# Reading a nanobody interface on ribosomal protein L25

The surface in question is a groove-like meeting of three elements: one face of a helix, the edge of a neighboring strand, and the loop that follows it. The target is 50S ribosomal protein L25 from the bacterium Buchnera aphidicola, and the binder is a nanobody, a single antibody domain. Nothing here was measured at the bench: the structures and the outcomes alike are computed by a structure prediction model.

Target, L25: MLKIDVLEKNRSGTNFSRNLRIKSKLPAIIYGNKQKNISIILDHDFIFNIHLQDQFYKNNLILMLNTMKYFVKVQSIHYHVFKPKLLHVDFILVDK

Binder, starting nanobody: QVQLQESGGGLVQAGGSLRLSCKASGITVSSHMMTWYRQAPGKERELVALIVVGGRTKTVDSVKGRFTISRDNVQNTVYLEMNNLKPEDTAVYYCNAQPPRGIDRYWGQGTQVTVSS

Computed backbone of the complex, before any changes:
């Protein structure tokens, strides 16, 4: 099961529109949290490489946010139509 | 029904060239990210090259300068031009299609490329 280290978006004060789509950072959202969605930052190049594998879509993933583990599945992915890069990823929490 | 059909594989000597084709039906190649993968015996499937909707391409370092992905929107076909082939390029080559949004992925059945010395 893939473990992916992530950062919480809300720490920098810099919103996603400024530099989040530069090739090293990829914004994502974890849905299914009872209170509110969790906005995170992924390593773009790492995710771009692994998202090309079927296991990324078919298997549950573990997102590591500090000491917290979120068991998720990819719900949606959106990539750039003109450049070979990802724009954002949506994850959904799963029970396992 | 989406169908991707690869062709153009075969046996070739090292240093030789092949052109693979991936003919699509049920989708339009110009509206999808089109990707060539390969899988050698006993190894995981790996990316070779891709072309995005807008036409820009990406090729992995191990085949950069030797392989070129392209597409023909009229023929609804994607190509992989392979030059200066090496024995380590021996694999089954697969075509894949993925829309720019969502999680749908479509695969062909593959075409064998065998490079002998």
């Amino acid at each position: 099961m893939l473990k992916i280290d992530v950062l919480e978006k809300n720490r920098s004060g810099t919103n996603f529109s400024r530099n989040l789509r530069i090739k090293s950072k990829l914004p994502a959202i974890i849905y299914g949290n009872k209170q509110k969605n969790i906005s995170i930052i992924l390593d773009h190049d790492f995710i771009f490489n692994i998202h090309l594998q079927d296991q990324f879509y078919k298997n549950n993933l573990i997102l590591m946010l500090n000491t917290m583990k979120y068991f998720v599945k990819v719900q949606s992915i959106h990539y750039h139509v003109f450049k070979p890069k990802l724009l954002h990823v949506d994850f959904i929490l799963v029970d396992k | 029904q989406v169908q991707l059909q690869e062709s153009g594989g075969g046996l070739v000597q090292a240093g030789g060239s092949l052109r693979l084709s991936c003919k699509a039906s049920g989708i339009t190649v110009s509206s999808h990210m089109m990707t060539w993968y390969r899988q050698a015996p006993g190894k995981e499937r790996e990316l070779v090259a891709l072309i995005v909707v807008g036409g820009r391409t990406k090729t992995v370092d191990s085949v950069k300068g030797r392989f070129t992905i392209s597409r023909d929107n009229v023929q609804n076909t994607v190509y992989l031009e392979m030059n200066n082939l090496k024995p380590e390029d021996t694999a089954v080559y697969y075509c894949n299609a993925q829309p720019p949004r969502g999680i749908d992925r479509y695969w062909g059945q593959g075409t064998q490329v065998t490079v002998s010395s």

Residue numbers run sequentially along each chain shown, not by an antibody numbering scheme.

In the starting model, CDR3 of the binder lay along the target strand, with backbone hydrogen bonds from Q98 and P100 to the target's Y79 and from G102 to I77. Binder R105 and W107 reached D54 on the target helix. CDR2 covered the loop, where V52 touched V81, F82, K83 and P84, while M33 in CDR1 sat against Y79. Each mutant below was compared with the template, the best design up to that point.

## G102→P

The first mutant carried a single CDR3 replacement, G102→P, and ranked lower than the starting design, which remained the template. G102 had paired with the target's I77, backbone to backbone. The new proline had no reliably predicted placement. Proline is bulkier and stiffer than glycine, which may have disturbed that close pairing.

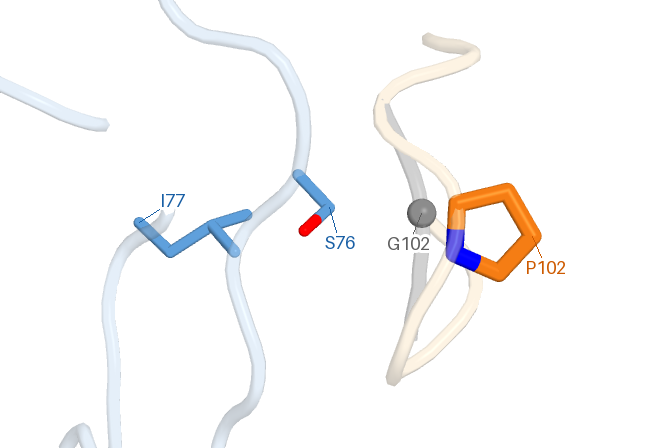
Binder G102→P beside target residues S76 and I77, with the old side chain in gray, the new one in orange and the target in blue. The close-ups each come from a single predicted structure, whose polar contacts are dashed; the description keeps to bonds found in a majority of the models.

## M33→L, G54→T, R56→Q and R101→W

This mutant combined M33→L in CDR1, G54→T and R56→Q in CDR2, and R101→W in CDR3. It showed a large predicted loss, so the starting design stayed the template. The originals had touched Y79, V81, F82 and H78 of the target, respectively, and R101 had also hydrogen-bonded to H78. None of the four new residues was placed with confidence. Swapping a charged, polar arginine for a large aromatic ring may have suited H78 poorly, but the blame cannot be divided among four changes.

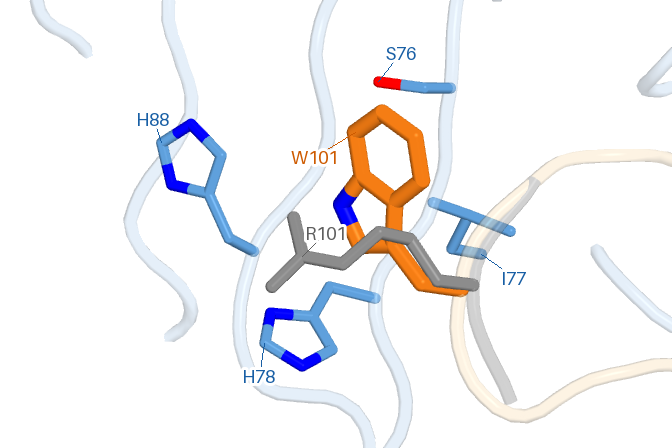
Binder R101→W near target residues S76, I77, H78 and H88.

## V52→D

The lone replacement V52→D, in CDR2, gave a far poorer predicted binder, and the template was unchanged. V52 had rested against V81, F82, K83 and P84 of the target loop. The model offered no dependable position for the aspartate. Although a lysine was nearby, a small charged side chain probably fitted badly among mostly nonpolar neighbors.

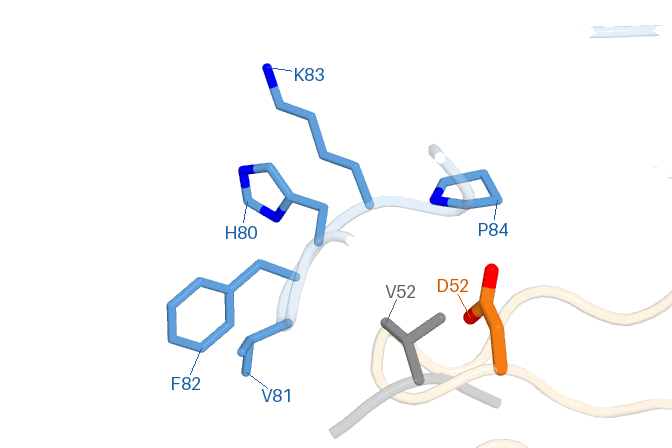
Binder V52→D facing target residues H80, V81, F82, K83 and P84.

## I103→G

I103→G, alone in CDR3, was expected to reduce affinity greatly, and the starting design carried on as the template. The isoleucine had filled space against Y57 of the target helix and S76 of the strand. Glycine has no side chain to make those contacts, which likely accounts for much of the loss, though the mutant's own pose was uncertain.

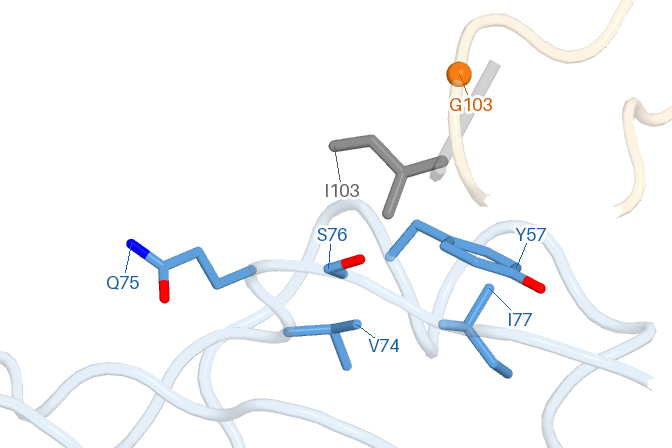
Binder I103→G, laid onto the template's pose, near target residues Y57, V74, Q75, S76 and I77.

## K58→R, Q98→F, G102→Y and I103→K

Here K58→R in CDR2 was joined by three CDR3 replacements, Q98→F, G102→Y and I103→K. The predicted loss was large, and the template stayed put. K58 had touched F48 and P84; Q98 had hydrogen-bonded to Y57 and, through its backbone, to Y79; G102 had paired with I77; and I103 had covered Y57 and S76. The new contacts could not be read reliably. A charged lysine in place of greasy I103 may have contributed, but this mutant does not isolate it.

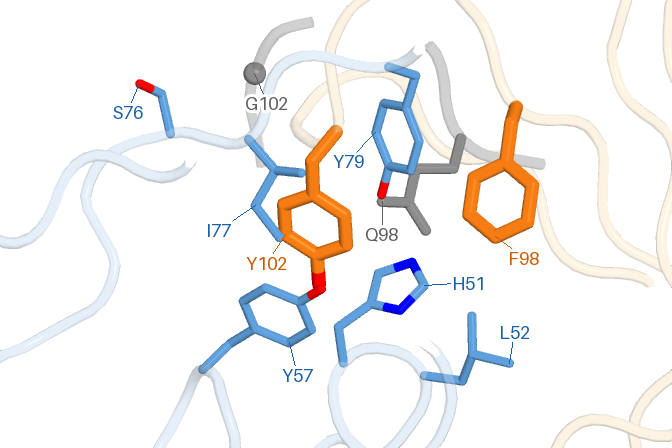
Binder Q98→F and G102→Y near target residues H51, L52, Y57, S76, I77 and Y79.

## S31→A and M33→L

Two CDR1 replacements, S31→A and M33→L, left the predicted affinity about level with the template, which was kept. Residue 31 had no steady contact with the target before or after. L33 still lay against Y79 but lost the backbone hydrogen bond that M33 had made there, and binder R56 let go of F82. Leucine and methionine are both nonpolar and similar in size, which may explain the small effect.

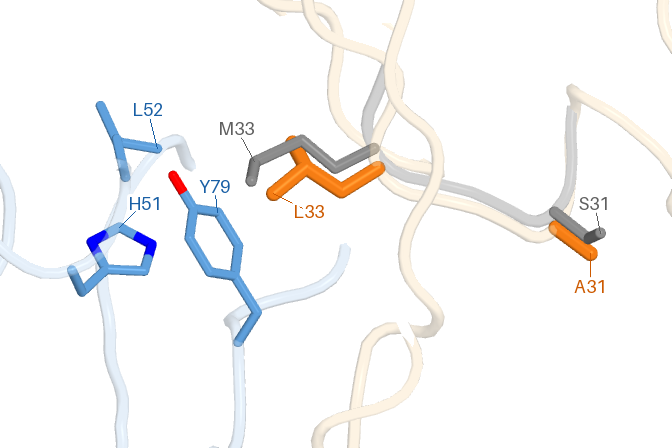
Binder S31→A and M33→L near target residues H51, L52 and Y79.

## P99→V

P99→V, a single CDR3 replacement, was predicted to bind about as well as the template, so the starting design was retained. Both the proline and the valine only grazed the target's Y79. Two contacts elsewhere disappeared, R56 with F82 and P100 with V81, without a clear change in rank. A residue so lightly engaged probably had little to lose.

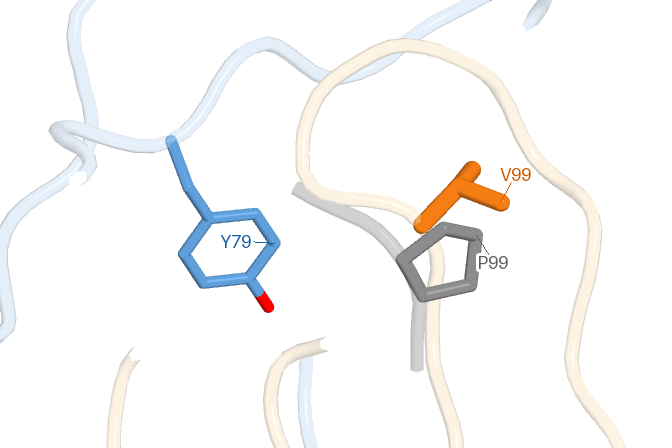
Binder P99→V beside target residue Y79.

## M33→H, V52→F, K58→M and Q98→W

This mutant took M33→H in CDR1, V52→F and K58→M in CDR2, and Q98→W in CDR3. It ranked lower than the template, which did not change. Before the replacements, M33 and Q98 had both engaged Y79, V52 had covered the V81–P84 loop, and K58 had touched F48 and P84. No trustworthy new contacts emerged, so the contacts do not explain which replacement did the harm.

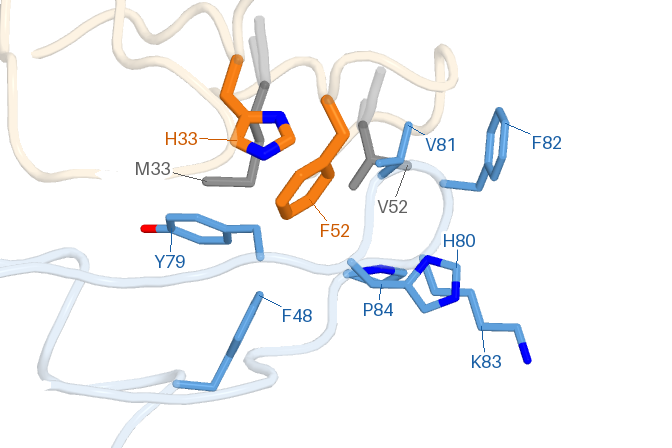
Binder M33→H and V52→F near target residues F48, Y79, H80, V81, F82, K83 and P84.

## V53→F and G54→Y

Neighboring CDR2 residues changed together, V53→F and G54→Y, and the result was a predicted loss; the starting design was still the template. Both originals had formed backbone hydrogen bonds with V81 of the target, and V53 had also rested on it. The model was unsure where the new rings went. Two large aromatic side chains may have crowded a place where the backbones had come close.

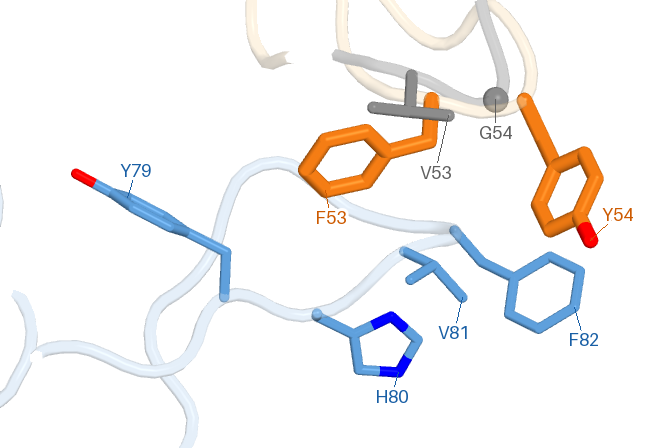
Binder V53→F and G54→Y near target residues Y79, H80, V81 and F82.

## M33→R and V52→Y

With M33→R in CDR1 and V52→Y in CDR2, the mutant was a better predicted binder and became the new template. R33 kept the contact and backbone hydrogen bond with Y79 and added a side-chain hydrogen bond to H51 on the target helix. Y52, by contrast, only skimmed F48 and V81, giving up much of V52's contact with the loop. Arginine's length and polarity may have helped through H51, but the pair was never separated.

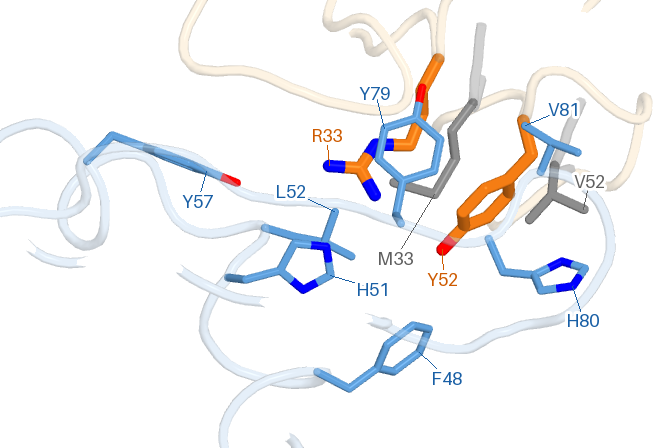
Binder M33→R and V52→Y near target residues F48, H51, L52, Y57, Y79, H80 and V81.

## Q98→W and P100→Q

Two CDR3 replacements on the new template, Q98→W and P100→Q, brought a large predicted loss, and the R33/Y52 design remained the template. W98 lay against L52 and Y57, but Q98's hydrogen bonds to Y57 and Y79 were gone. Q100 kept the backbone pairing with Y79 yet lost P100's contacts with Y79 and V81. R33 also lost its backbone bond to Y79. Some contacts were gained, including a salt bridge from binder R45 to D54, so the contact list only partly explains so steep a drop.

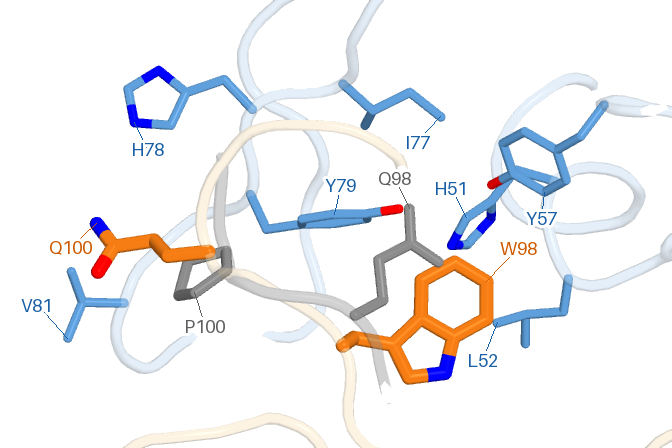
Binder Q98→W and P100→Q near target residues H51, L52, Y57, I77, H78, Y79 and V81.

## L50→I, Y52→K, R56→K and I103→T

Three CDR2 replacements, L50→I, Y52→K and R56→K, came with I103→T in CDR3. The mutant ranked far lower, leaving the template as it was. L50 had touched L52, Y52 had grazed F48 and V81, R56 had met P84, and I103 had covered Q75 and S76. None of the new side chains had a firm predicted placement. Threonine is smaller and more polar than isoleucine, which may have weakened that spot, but four changes were mixed here.

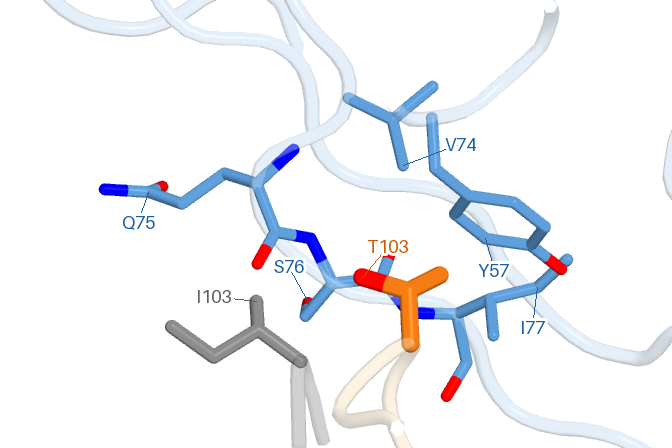
Binder I103→T, laid onto the template's pose, near target residues Y57, V74, Q75, S76 and I77.

## Q98→W, P100→M, G102→V and R105→V

All four replacements fell in CDR3: Q98→W, P100→M, G102→V and R105→V. Affinity was expected to drop sharply, and the R33/Y52 template held its place. Q98, P100 and G102 had anchored the loop to Y79 and I77, while R105 had formed a salt bridge with D54. The new arrangement was not predicted with confidence. Valine carries no charge to answer D54, a likely part of the loss.

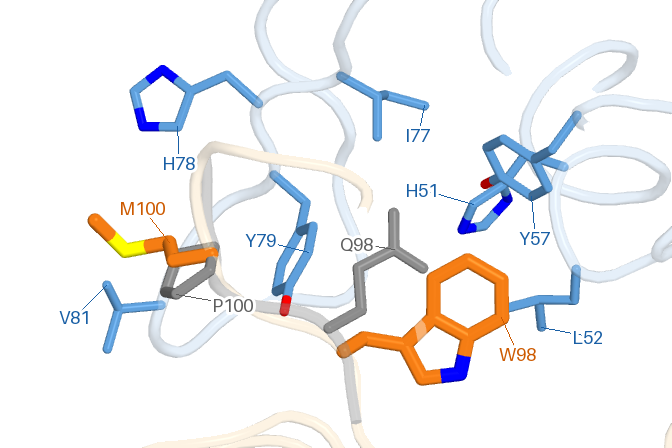
Binder Q98→W and P100→M near target residues H51, L52, Y57, I77, H78, Y79 and V81.

## L50→M

One CDR2 replacement, L50→M, produced a predicted gain, and this mutant took over as the template. L50 had touched only L52 on the target helix; M50 reached both F48 and L52. Methionine's longer, flexible nonpolar side chain may have suited that greasy pair. Around it, Y52 now met P84 and R101 hydrogen-bonded to H78, while contacts from E44 and L47 were lost.

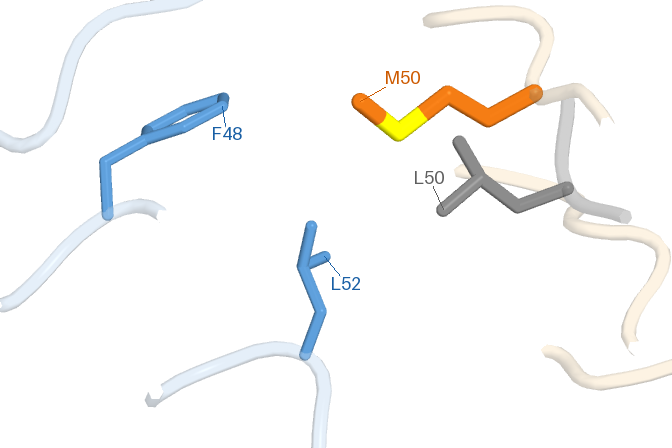
Binder L50→M near target residues F48 and L52.

## H32→I and R105→Y

H32→I in CDR1 and R105→Y in CDR3 together made a far poorer predicted binder, so the M50 design stayed the template. Position 32 merely brushed Y79 in either form. R105 had bonded to the backbone of L52, bridged to D54 and lain against Y57; Y105 kept only Y57, with a hydrogen bond to it. Losing the positive charge opposite D54 probably mattered, although G54's pairing with V81 vanished too.

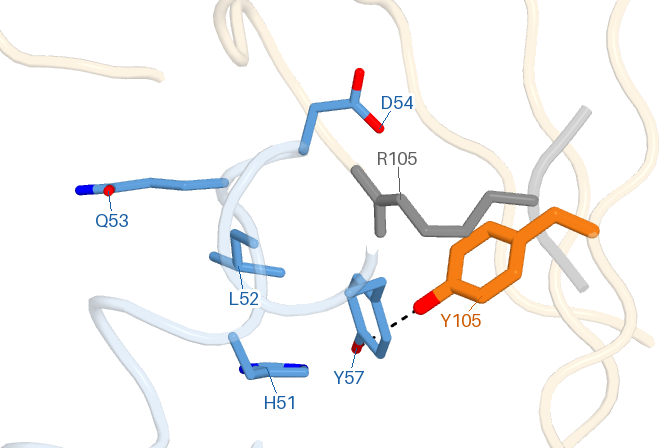
Binder R105→Y near target residues H51, L52, Q53, D54 and Y57.

## R56→K, K58→L, Q98→M and R101→K

This mutant joined R56→K and K58→L in CDR2 to Q98→M and R101→K in CDR3. It ranked higher than the template and replaced it. K56 exchanged a hydrogen bond to F82's backbone for contact with P84, and L58 also met P84, where K58 had held nothing steadily. M98 gave up the hydrogen bond to Y57 but lay against Y57 and Y79, keeping its backbone bond to Y79. K101 stayed against H78 without R101's hydrogen bond. Added nonpolar contact may have outweighed the lost polar ones; the shares are unknown.

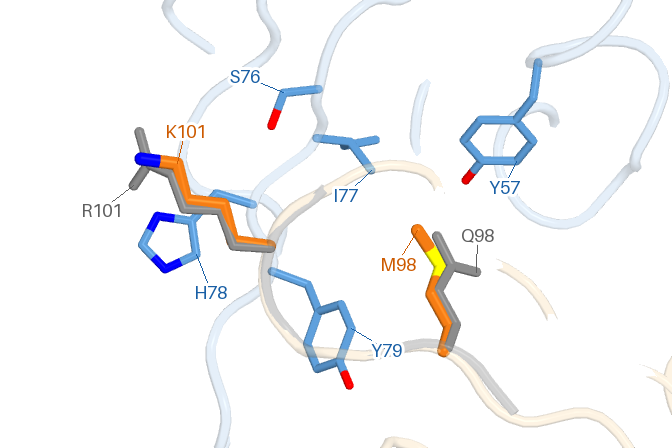
Binder Q98→M and R101→K near target residues Y57, S76, I77, H78 and Y79.

## G102→T and I103→F

Adjacent CDR3 residues changed in this mutant, G102→T and I103→F, with a large predicted loss; the template was kept. G102 had made backbone hydrogen bonds to S76 and I77, and I103 had nestled against Y57, V74 and S76. Neither new residue settled into a dependable pose. Both replacements were bulkier, which may have strained a close fit.

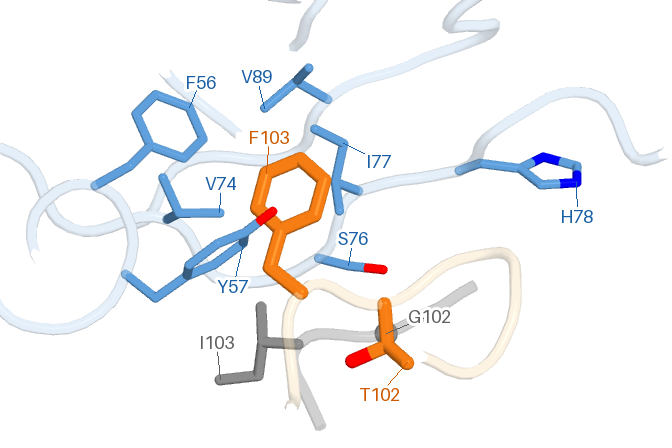
Binder G102→T and I103→F, laid onto the template's pose, near target residues F56, Y57, V74, S76, I77, H78 and V89.

## R33→L, Y52→D, K101→F and R105→E

The replacements were R33→L in CDR1, Y52→D in CDR2, and K101→F and R105→E in CDR3. Predicted affinity fell heavily, and the template again went unchanged. R33 had bonded to H51, Y52 had spanned Y79, V81, K83 and P84, K101 had touched H78, and R105 had bridged to D54. The new contacts were unclear. Glutamate would set negative charge near negative D54, a plausible contributor among four.

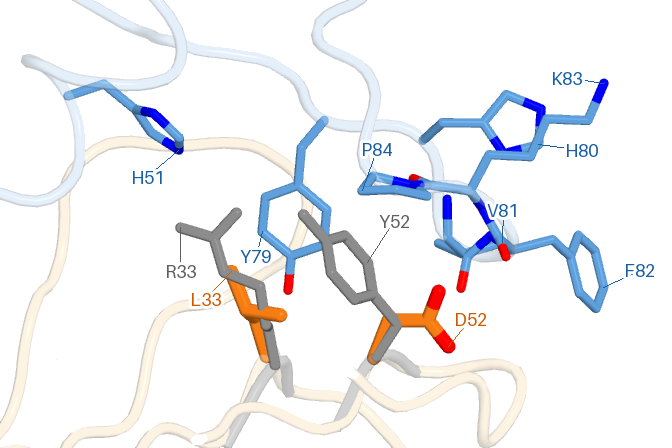
Binder R33→L and Y52→D, laid onto the template's pose, near target residues H51, Y79, H80, V81, F82, K83 and P84.

## Y52→F and G102→E

Y52→F in CDR2 was paired with G102→E in CDR3, and the mutant was a far poorer predicted binder than the template. F52 stayed on K83 and P84 but lost Y79 and V81. E102 kept the backbone pairing with I77 and lost the bond to S76. M50 and L58 also dropped their contacts with L52 and P84. A bulky, charged glutamate may have fitted poorly in glycine's place, but the two effects were not separated.

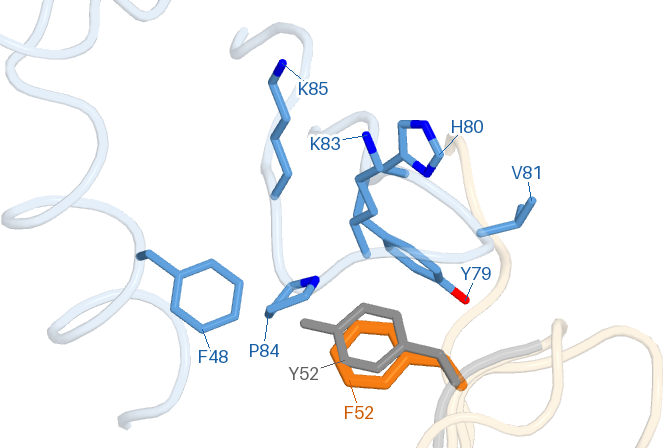
Binder Y52→F near target residues F48, Y79, H80, V81, K83, P84 and K85.

## The best design

The overall best was the template set by R56→K, K58→L, Q98→M and R101→K, which also carried M33→R, L50→M and V52→Y. It had a large predicted gain over the start.

Final nanobody: QVQLQESGGGLVQAGGSLRLSCKASGITVSSHRMTWYRQAPGKERELVAMIYVGGKTLTVDSVKGRFTISRDNVQNTVYLEMNNLKPEDTAVYYCNAMPPKGIDRYWGQGTQVTVSS

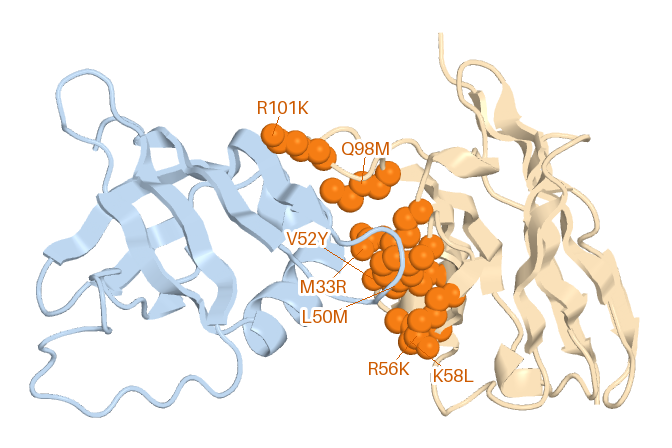
The whole final complex, with the target in pale blue, the binder in pale orange and the side chains that differ from the start as orange spheres.

## What this target wants from a binder

The predictions favor a CDR3 that follows the target strand closely. Glycine at 102 looks valuable: every replacement there came with a loss, and proline did so alone. Position 103 favors a mid-sized nonpolar side chain; glycine alone was costly, and lysine, threonine and phenylalanine appeared only in losing combinations. Position 98 accepted methionine within a winning group, while phenylalanine and tryptophan appeared only in losing ones. Proline at 100 is best kept, though its replacements were never tested alone.

Against the helix, the predictions favor a positive charge at 105, facing D54, and methionine at 50, the clearest single gain, near F48 and L52. Arginine at 33 is promising for its bond to H51, but it arrived together with Y52.

Along the loop, tyrosine at 52 belongs to the best design, and aspartate is the residue to avoid there, having failed alone as valine's replacement. Small, close-fitting residues at 53 and 54 seem safer than large rings. Lysine at 56 and leucine at 58 came with a gain, yet lysine at 56 also sat in a losing group, so its worth remains open.